# Tuning a Minibinder Against GrpE

The binder covered a mostly helical surface of Protein GrpE: two neighbouring helical stretches and the loop joining them, where nonpolar side chains lay among polar and charged ones. The binder was a 77-residue miniprotein with three helices.

Target sequence: MAQDIKNEEVEEVQEEEVVKTAEETTPEKSELDLANERADEFENKYLRAHAEMQNIQRRANEERQNLQRYRSQDLAKAILPSLDNLERALAVEGLTDDVKKGLGMVQESLIHALKEEGIEEIAADGEFDHNYHMAIQTLPADDEHPVDTIAQVFQKGYKLHDRILRPAMVVVYN

Starting binder: QSEEELEEYFKEFKEAFKEALKAKGASDEALEFFEEFLDNMEEAAKKKFKKDGGDSSEEIFAKIFKALEKANKSLSQ

A model of the two together, with the target as the first chain:
């Protein structure tokens, strides 16, 4: 038998005969105990839902930041053929100094505008790196031209921040 | 509308820039490559304008156009 209020240290006067033998009793759950367990259950569900909601919001924010960081990717890829055509125009033999200067200014201005948006040329002046370069042709290596170094650039590569838009196409000593 | 304005801009700009290059002695071959350059730029602009409604792509494209106009002015002196 349980009293409504249990005072912890008060020893009960044993004037009544105890009909009940000592037994291992499992206390019955009171309405208060069941309500507390339900409240704990709801709190745990709330905390899990809240944590999940925070994770969803964090992922959404990261996605939005990535979309903004790489917003220029499709346009940049579409512009690369134009950069190639401009370089071909500059490579025509017999250009006057004024034409070379004019086309060169266009090229420099375009490269500068792209750089402001995070688009840069891939460096191709040292060792071949299969992550950044594509070897389209080889030349024999020798003592002055070590194996796996770049001999020349056939087509420039470009990257947007840490993403490769197009690898540099190069000739490699092999 | 806005795409038609873009086409008219490129037509006028291409004509003016080609005339400036011819006046400075550009060969037909150099002019052909430069015309292909401008045509590719126009196609990229039109595709992006149609696809995105011109949000973030318009910002980078506006910077590119401004650079082209500055270079054209310098060339024409």
């Amino acid at each position: 038998m349980a009293q409504d209020i249990k005072n912890e240290e008060v020893e009960e006067v044993q004037e009544e005969e105890v009909v009940k033998t000592a037994e291992e009793t499992t206390p019955e759950k009171s309405e208060l105990d069941l309500a507390n367990e339900r409240a704990d259950e709801f709190e745990n569900k709330y905390l899990r839902a809240h944590a999940e909601m925070q994770n969803i919001q964090r992922r959404a924010n990261e996605e939005r930041q990535n979309l903004q960081r790489y917003r220029s990717q499709d346009l940049a890829k579409a512009i690369l053929p134009s950069l190639d055509n401009l370089e071909r125009a500059l490579a025509v033999e017999g250009l006057t100094d004024d034409v070379k200067k004019g086309l060169g200014m266009v090229q420099e201005s375009l490269i500068h505008a792209l750089k402001e948006e995070g688009i840069e040329e891939i460096a191709a002046d040292g060792e071949f790196d299969h992550n950044y370069h594509m070897a389209i042709q080889t030349l024999p290596a020798d003592d002055e031209h070590p194996v796996d170094t770049i001999a020349q650039v056939f087509q420039k590569g470009y990257k947007l921040h840490d993403r490769i838009l197009r690898p540099a196409m190069v000739v490699v000593y092999n | 509308q806005s795409e038609e304005e873009l086409e008219e801009y490129f037509k006028e700009f291409k004509e003016a820039f080609k005339e400036a290059l011819k006046a400075k002695g550009a060969s037909d071959e150099a002019l052909e490559f430069f015309e292909e350059f401008l045509d590719n730029m126009e196609e990229a602009a039109k595709k992006k304008f149609k696809k995105d409604g011109g949000d973030s792509s318009e910002e980078i494209f506006a910077k590119i156009f401004k650079a082209l106009e500055k270079a054209n002015k310098s060339l024409s002196q």

Every structure and every effect on binding described here was computed, and none was measured. Each variant was built on and compared with the best design so far, called the template.

## 1. Asn40→Met + Ile64→Lys

With Asn40→Met + Ile64→Lys in place, the binder was predicted to underperform the template. Its Asn40, in helix 2, had rested against target Ser82, and its Ile64, in helix 3, against target Leu110. The variant could not be placed reliably on GrpE. Losing a polar amide or putting a charge against leucine could each be costly, but their effects were not separated.

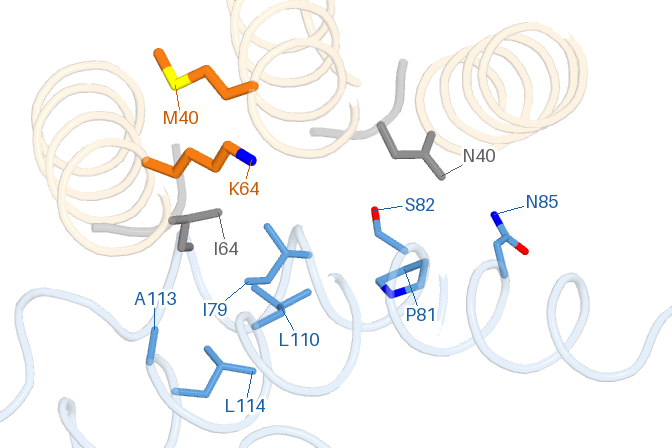
Asn40→Met + Ile64→Lys near target Ser82 and Leu110, with old side chains in gray, new ones in orange and target residues in blue. Here and below, any dashes link polar atoms that lie close in one sampled model; some don't hold up in repeat predictions, and the text doesn't count them.

## 2. Lys63→Asn

As a variant of the template, Lys63→Asn was expected to bind about equally well. In helix 3, lysine had lain against target Ala113 and formed a salt bridge with target Glu117. The shorter, neutral asparagine only grazed Ala113, suggesting that the ion pair contributed little. The template kept its lysine.

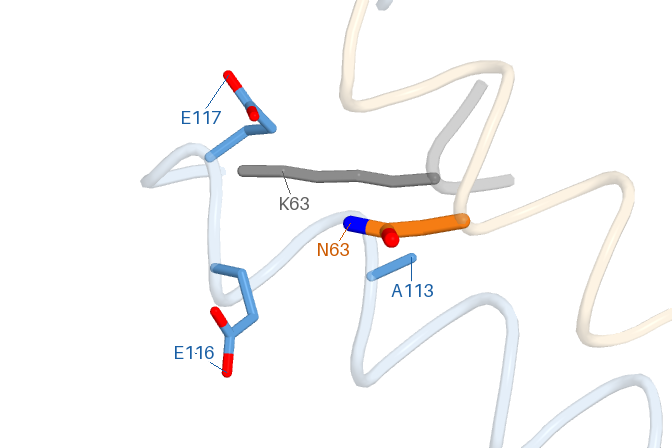
Lys63→Asn with target Ala113, Glu116 and Glu117.

## 3. Phe37→Asp

The Phe37→Asp variant was predicted to lose affinity. From helix 2, Phe37 had contacted target Ser82, Asn85, Leu86, Val106 and Leu110, while its backbone hydrogen-bonded to Ser82. No dependable binding arrangement emerged with aspartate. A small, charged group probably could not replace a ring spanning both target helices.

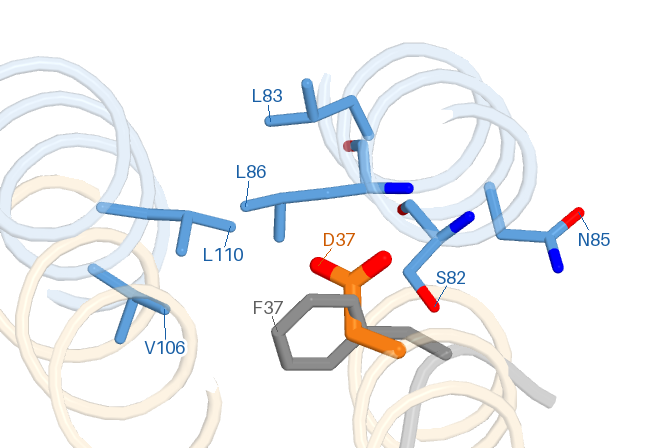
Phe37→Asp, overlaid on the earlier design's pose, near target Ser82, Leu86, Val106 and Leu110.

## 4. Ala30→Lys

With Ala30→Lys, the binder fell short of the template in the prediction. Ala30, in helix 2, had sat against Val92 in the target's loop, and the lysine variant's position on GrpE was uncertain. A spot that suited a methyl group may have had little room for a long, charged chain.

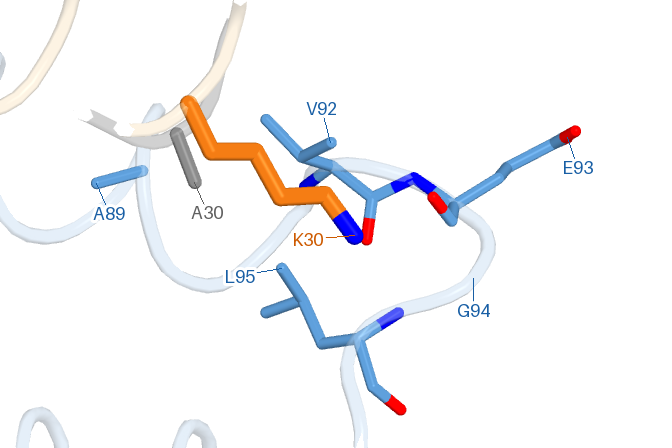
Ala30→Lys, overlaid on the earlier design's pose, beside target Val92 and Leu95.

## 5. Phe61→Met + Ala67→Leu

Phe61→Met + Ala67→Leu gave a binder computed to be about as effective as the template. Both helix 3 positions kept their partners: residue 61 met target Leu75, and residue 67 met target Ser109. These sites appeared to tolerate other nonpolar shapes, although opposing effects could have cancelled. Neither mutation was retained.

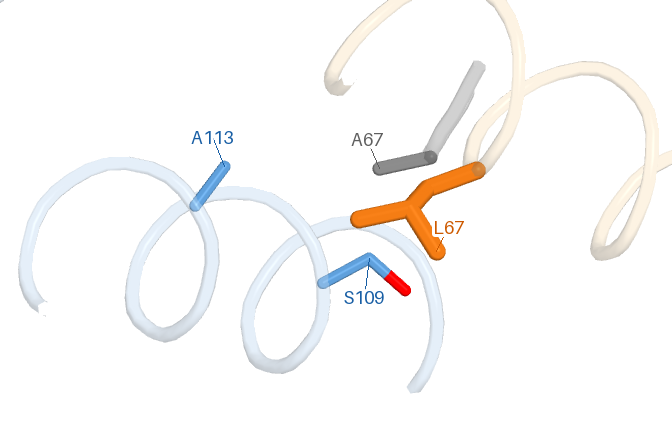
Ala67→Leu with target Ser109 and Ala113.

## 6. Asn40→Trp

The Asn40→Trp variant was expected to give up affinity. Asparagine had fitted against target Ser82, whereas tryptophan left the complex without a trustworthy pose. Its bulky ring was plausibly a poor substitute for a compact amide beside serine, a reading also consistent with the earlier methionine variant.

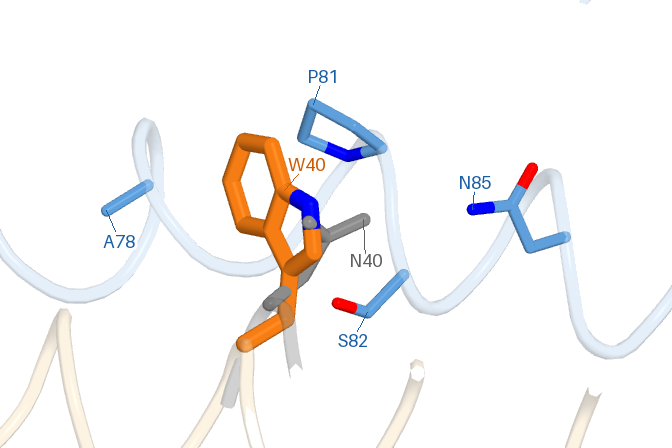
Asn40→Trp near target Pro81, Ser82 and Asn85.

## 7. Glu29→Phe

Carrying Glu29→Phe, the binder was modelled as inferior to the template. Glu29, early in helix 2, had leaned on target Val92. Phenylalanine might seem a natural partner for valine, yet the variant found no convincing placement. The contacts did not explain why.

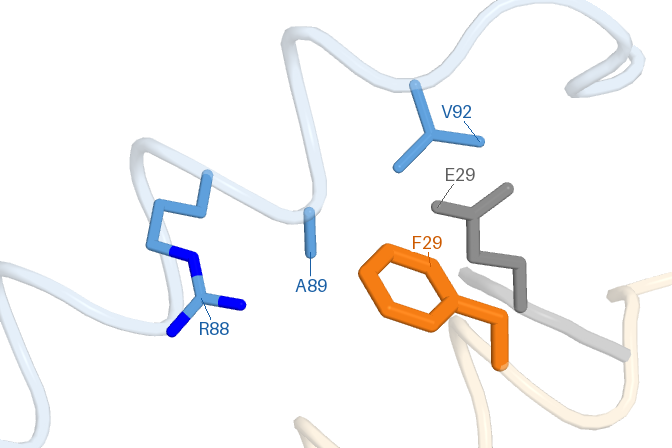
Glu29→Phe with target Arg88, Ala89 and Val92.

## 8. Leu68→Arg

Leu68→Arg made a weaker predicted binder of GrpE. Leu68, in helix 3, had formed a hydrophobic contact with target Val106, and with arginine the docking became unreliable. Burying a charged group there would likely strip away its water without providing a compensating partner.

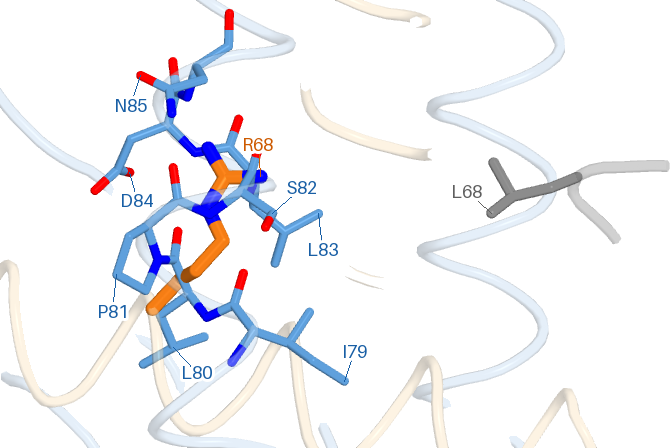
Leu68→Arg, overlaid on the earlier design's pose, with target residues Ile79 through Asn85.

## 9. Ser74→Leu

The Ser74→Leu variant was predicted to gain a great deal of affinity. Near the end of helix 3, serine had touched target Met105; leucine lay against target Lys101 instead, while binder Lys70 took up contact with Met105. The binder also lost the contacts of its Phe17 with Val106 and its Ala67 with Ser109, and the salt bridge from its Lys63 to Glu117.

Leucine can cover the hydrocarbon stem of lysine and favors a helix more than serine does. Either property may have helped the interface settle differently. This variant became the template.

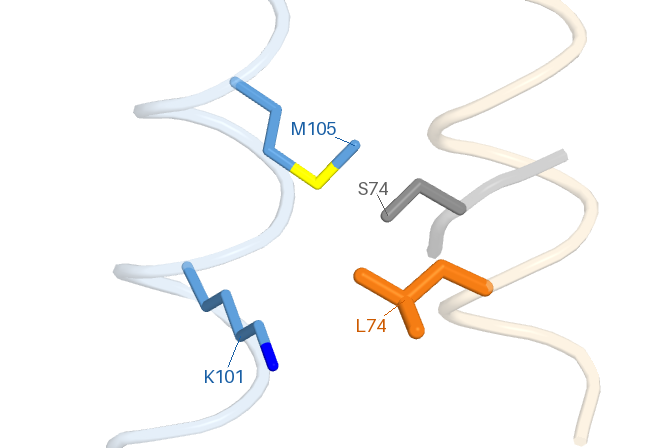
Ser74→Leu with target Lys101 and Met105.

## 10. Glu58→Phe

With Glu58→Phe in place, the binder probably underperformed the new template, though the prediction left some doubt. Neither side chain at this loop position held a consistent contact with GrpE, and binder Asn40 lost touch with target Pro81. The ring apparently added nonpolar surface without finding a partner, and the mutation was dropped.

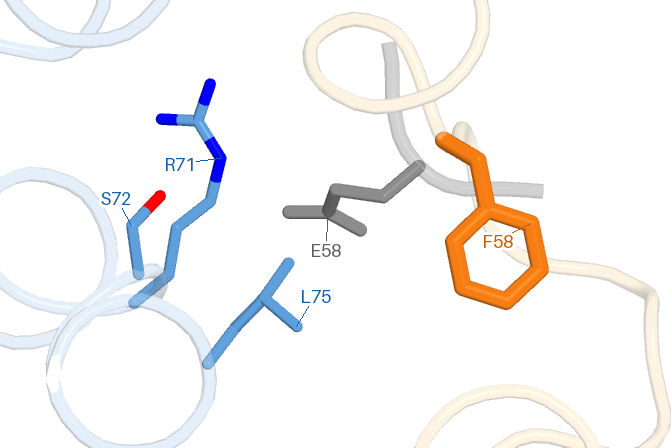
Glu58→Phe near target Arg71, Ser72 and Leu75.

## 11. Glu36→Asp

As a variant of the template, Glu36→Asp was a stronger predicted binder. Glutamate, in helix 2, had rested on target Asn85. Aspartate preserved that contact and added a hydrogen bond to Asn85 through its backbone. Shortening the side chain at the same charge may have allowed a closer approach. Asp36 joined Leu74 in the template.

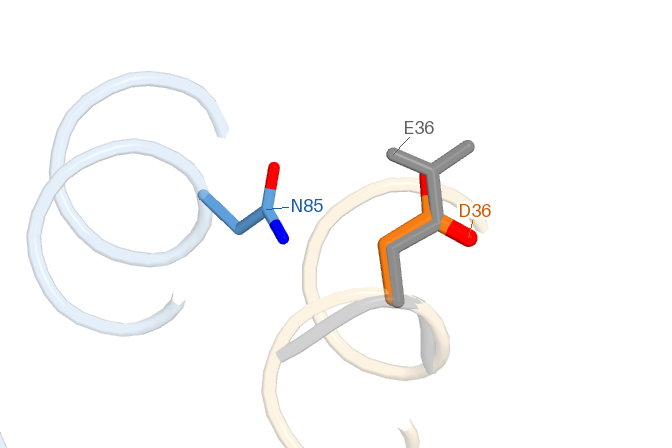
Glu36→Asp beside target Asn85.

## 12. Asn40→Asp

The Asn40→Asp variant was computed to lose much of its affinity. In the current template, Asn40 touched target Pro81 and Ser82 and hydrogen-bonded to Ser82. Aspartate still touched both, but its hydrogen bond went to target Asn85, and the backbone bond from binder Asp36 to Asn85 disappeared.

Aspartate resembles asparagine in shape but carries a charge and cannot donate a side-chain hydrogen bond. Taken with the methionine and tryptophan variants, this suggested that the site favored a small, neutral amide.

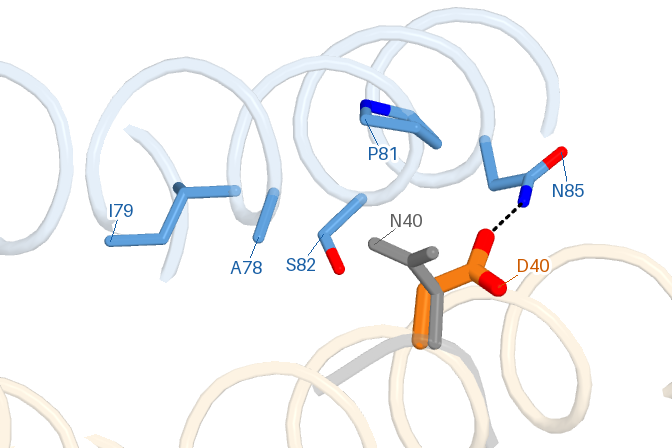
Asn40→Asp with target Pro81, Ser82 and Asn85.

## 13. Leu21→Lys + Phe34→Tyr

With Leu21→Lys + Phe34→Tyr, the binder was predicted to fall far behind the template. Leu21, in helix 1, had covered target Val99 and Leu103, and Phe34, in helix 2, had also met Leu103. No reliable complex was obtained. Both mutations brought polar groups to a greasy patch, a likely cause, although neither could be blamed individually.

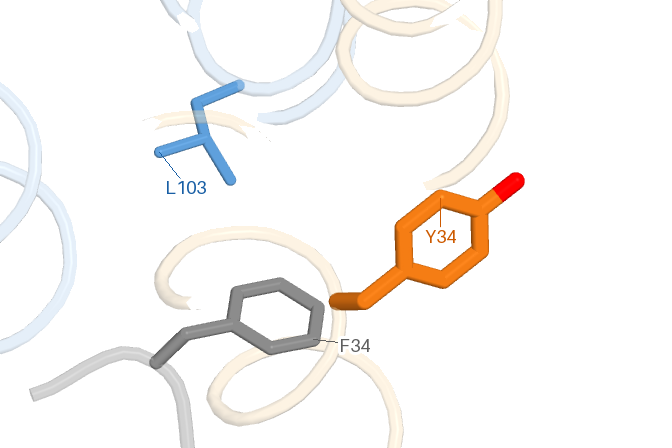
Phe34→Tyr, overlaid on the earlier design's pose, beside target Leu103.

## 14. Glu59→Arg

Glu59→Arg yielded a binder expected to be weaker than the template. At the start of helix 3, glutamate had sat close to the similarly charged target Glu117. Arginine formed a salt bridge with Glu117 but also approached target Arg71. The charge reversal thus exchanged one repulsion for another, which may have outweighed the new pairing.

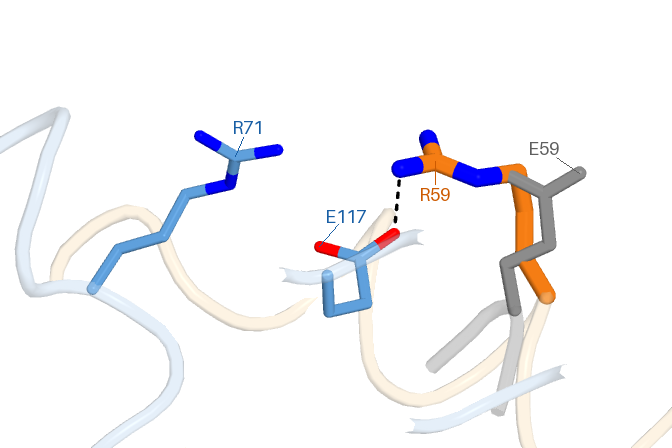
Glu59→Arg with target Arg71 and Glu117.

## 15. Lys48→Met

The Lys48→Met variant lost affinity in the prediction. Lysine, in helix 2, had only brushed target Leu75, and methionine made no lasting contact with GrpE. So small a change in contacts did not account for the result.

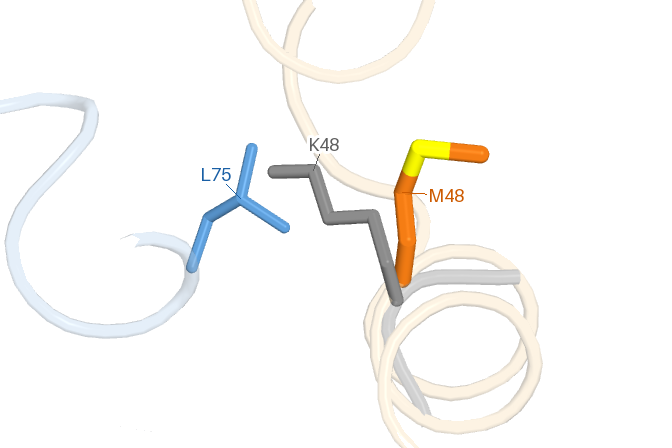
Lys48→Met near target Leu75.

## 16. Ser27→Pro + Asn72→His

With Ser27→Pro + Asn72→His in place, the binder was predicted to outperform the template. Ser27, in the loop before helix 2, had scarcely reached target Val92, whereas proline nestled against both Val92 and Leu95. Position 72, in helix 3, had no persistent target contact before or after.

Proline's rigid, nonpolar ring offered a plausible explanation, but a contribution from histidine could not be excluded. Both mutations entered the template.

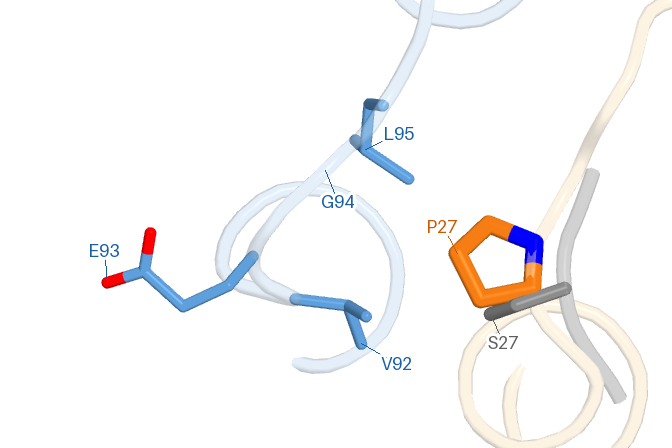
Ser27→Pro against the target loop from Val92 to Leu95.

## 17. Ser56→Ile

Ser56→Ile produced a binder modelled as roughly equal to the template. This loop position made no sustained contact with GrpE as either residue, which may explain its tolerance. Elsewhere, binder Met41 gained contact with target Ile79, and binder Glu59 no longer lay close to target Glu116, without a net benefit. Serine stayed.

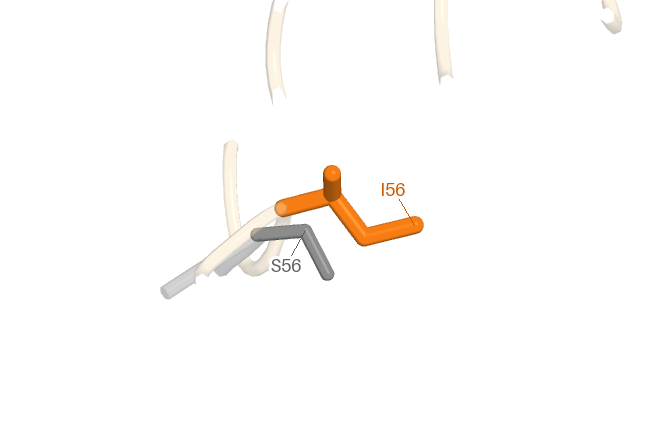
Ser56→Ile, with no target residue close enough to be drawn.

## 18. Ala71→Lys

The Ala71→Lys variant was predicted to suffer a large loss of affinity. In helix 3, alanine had sat against target Gly102, while lysine lay against Met105 instead. Binder Leu74 lost its contact with target Lys101, and binder Lys24 lost its salt bridge with target Asp98. The shifts at binder Met41 and Glu59 seen in the previous variant recurred.

Glycine lets a neighbouring helix come very close, and the long lysine probably disturbed that fit. The template kept its alanine.

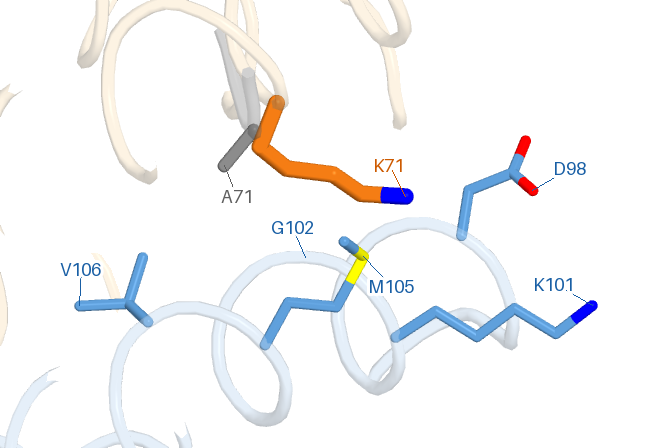
Ala71→Lys with target Asp98, Lys101, Gly102 and Met105.

## The resulting design

The best design carried Ser27→Pro + Glu36→Asp + Asn72→His + Ser74→Leu. It was predicted to bind far better than the starting design, and its interface was modelled with confidence.

Final binder: QSEEELEEYFKEFKEAFKEALKAKGAPDEALEFFEDFLDNMEEAAKKKFKKDGGDSSEEIFAKIFKALEKAHKLLSQ

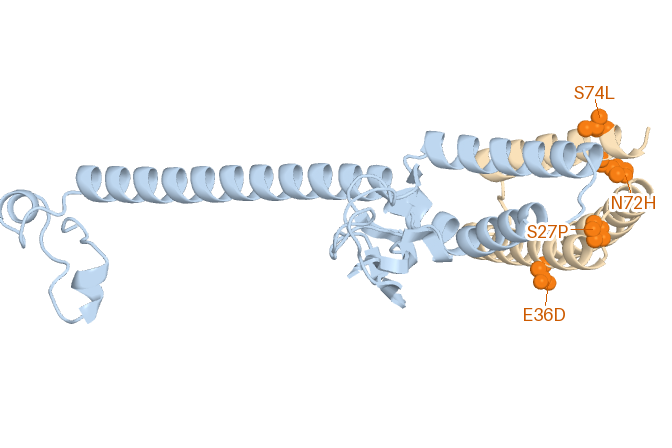
The whole final complex, with the target in pale blue, the binder in pale orange and side chains that differ from the start as orange spheres.

## What GrpE wants from a binder

The predictions favored nonpolar side chains across the centre of the site: binder Phe37 against target Leu86 and Val106, and binder Leu68 against Val106. Binder Leu21 and Phe34 covered target Leu103, and Ile64 met Leu110, though these were changed only in double mutants. Every variant that put a charge into this group fared worse.

Close approaches appeared to need small residues, with binder Ala30 facing target Val92 and Ala71 facing Gly102. Toward the edges, the predictions favored leucine at binder position 74, against target Lys101, and proline at 27, against Val92 and Leu95, although proline was tested only alongside His72.

On the polar side, they preferred asparagine at binder position 40, hydrogen-bonded to target Ser82, and the shorter acid, aspartate, at 36 beside target Asn85. Asp36's added hydrogen bond was absent from the final model, so its contact with Asn85 was the more consistent feature.

The predictions argued against bulk or negative charge at binder position 40 and against lysine in place of the two close-fitting alanines. They also gave no reward for swapping charged residues for nonpolar ones at binder positions 29, 48 and 58, or for a salt bridge that brought a new repulsion with it.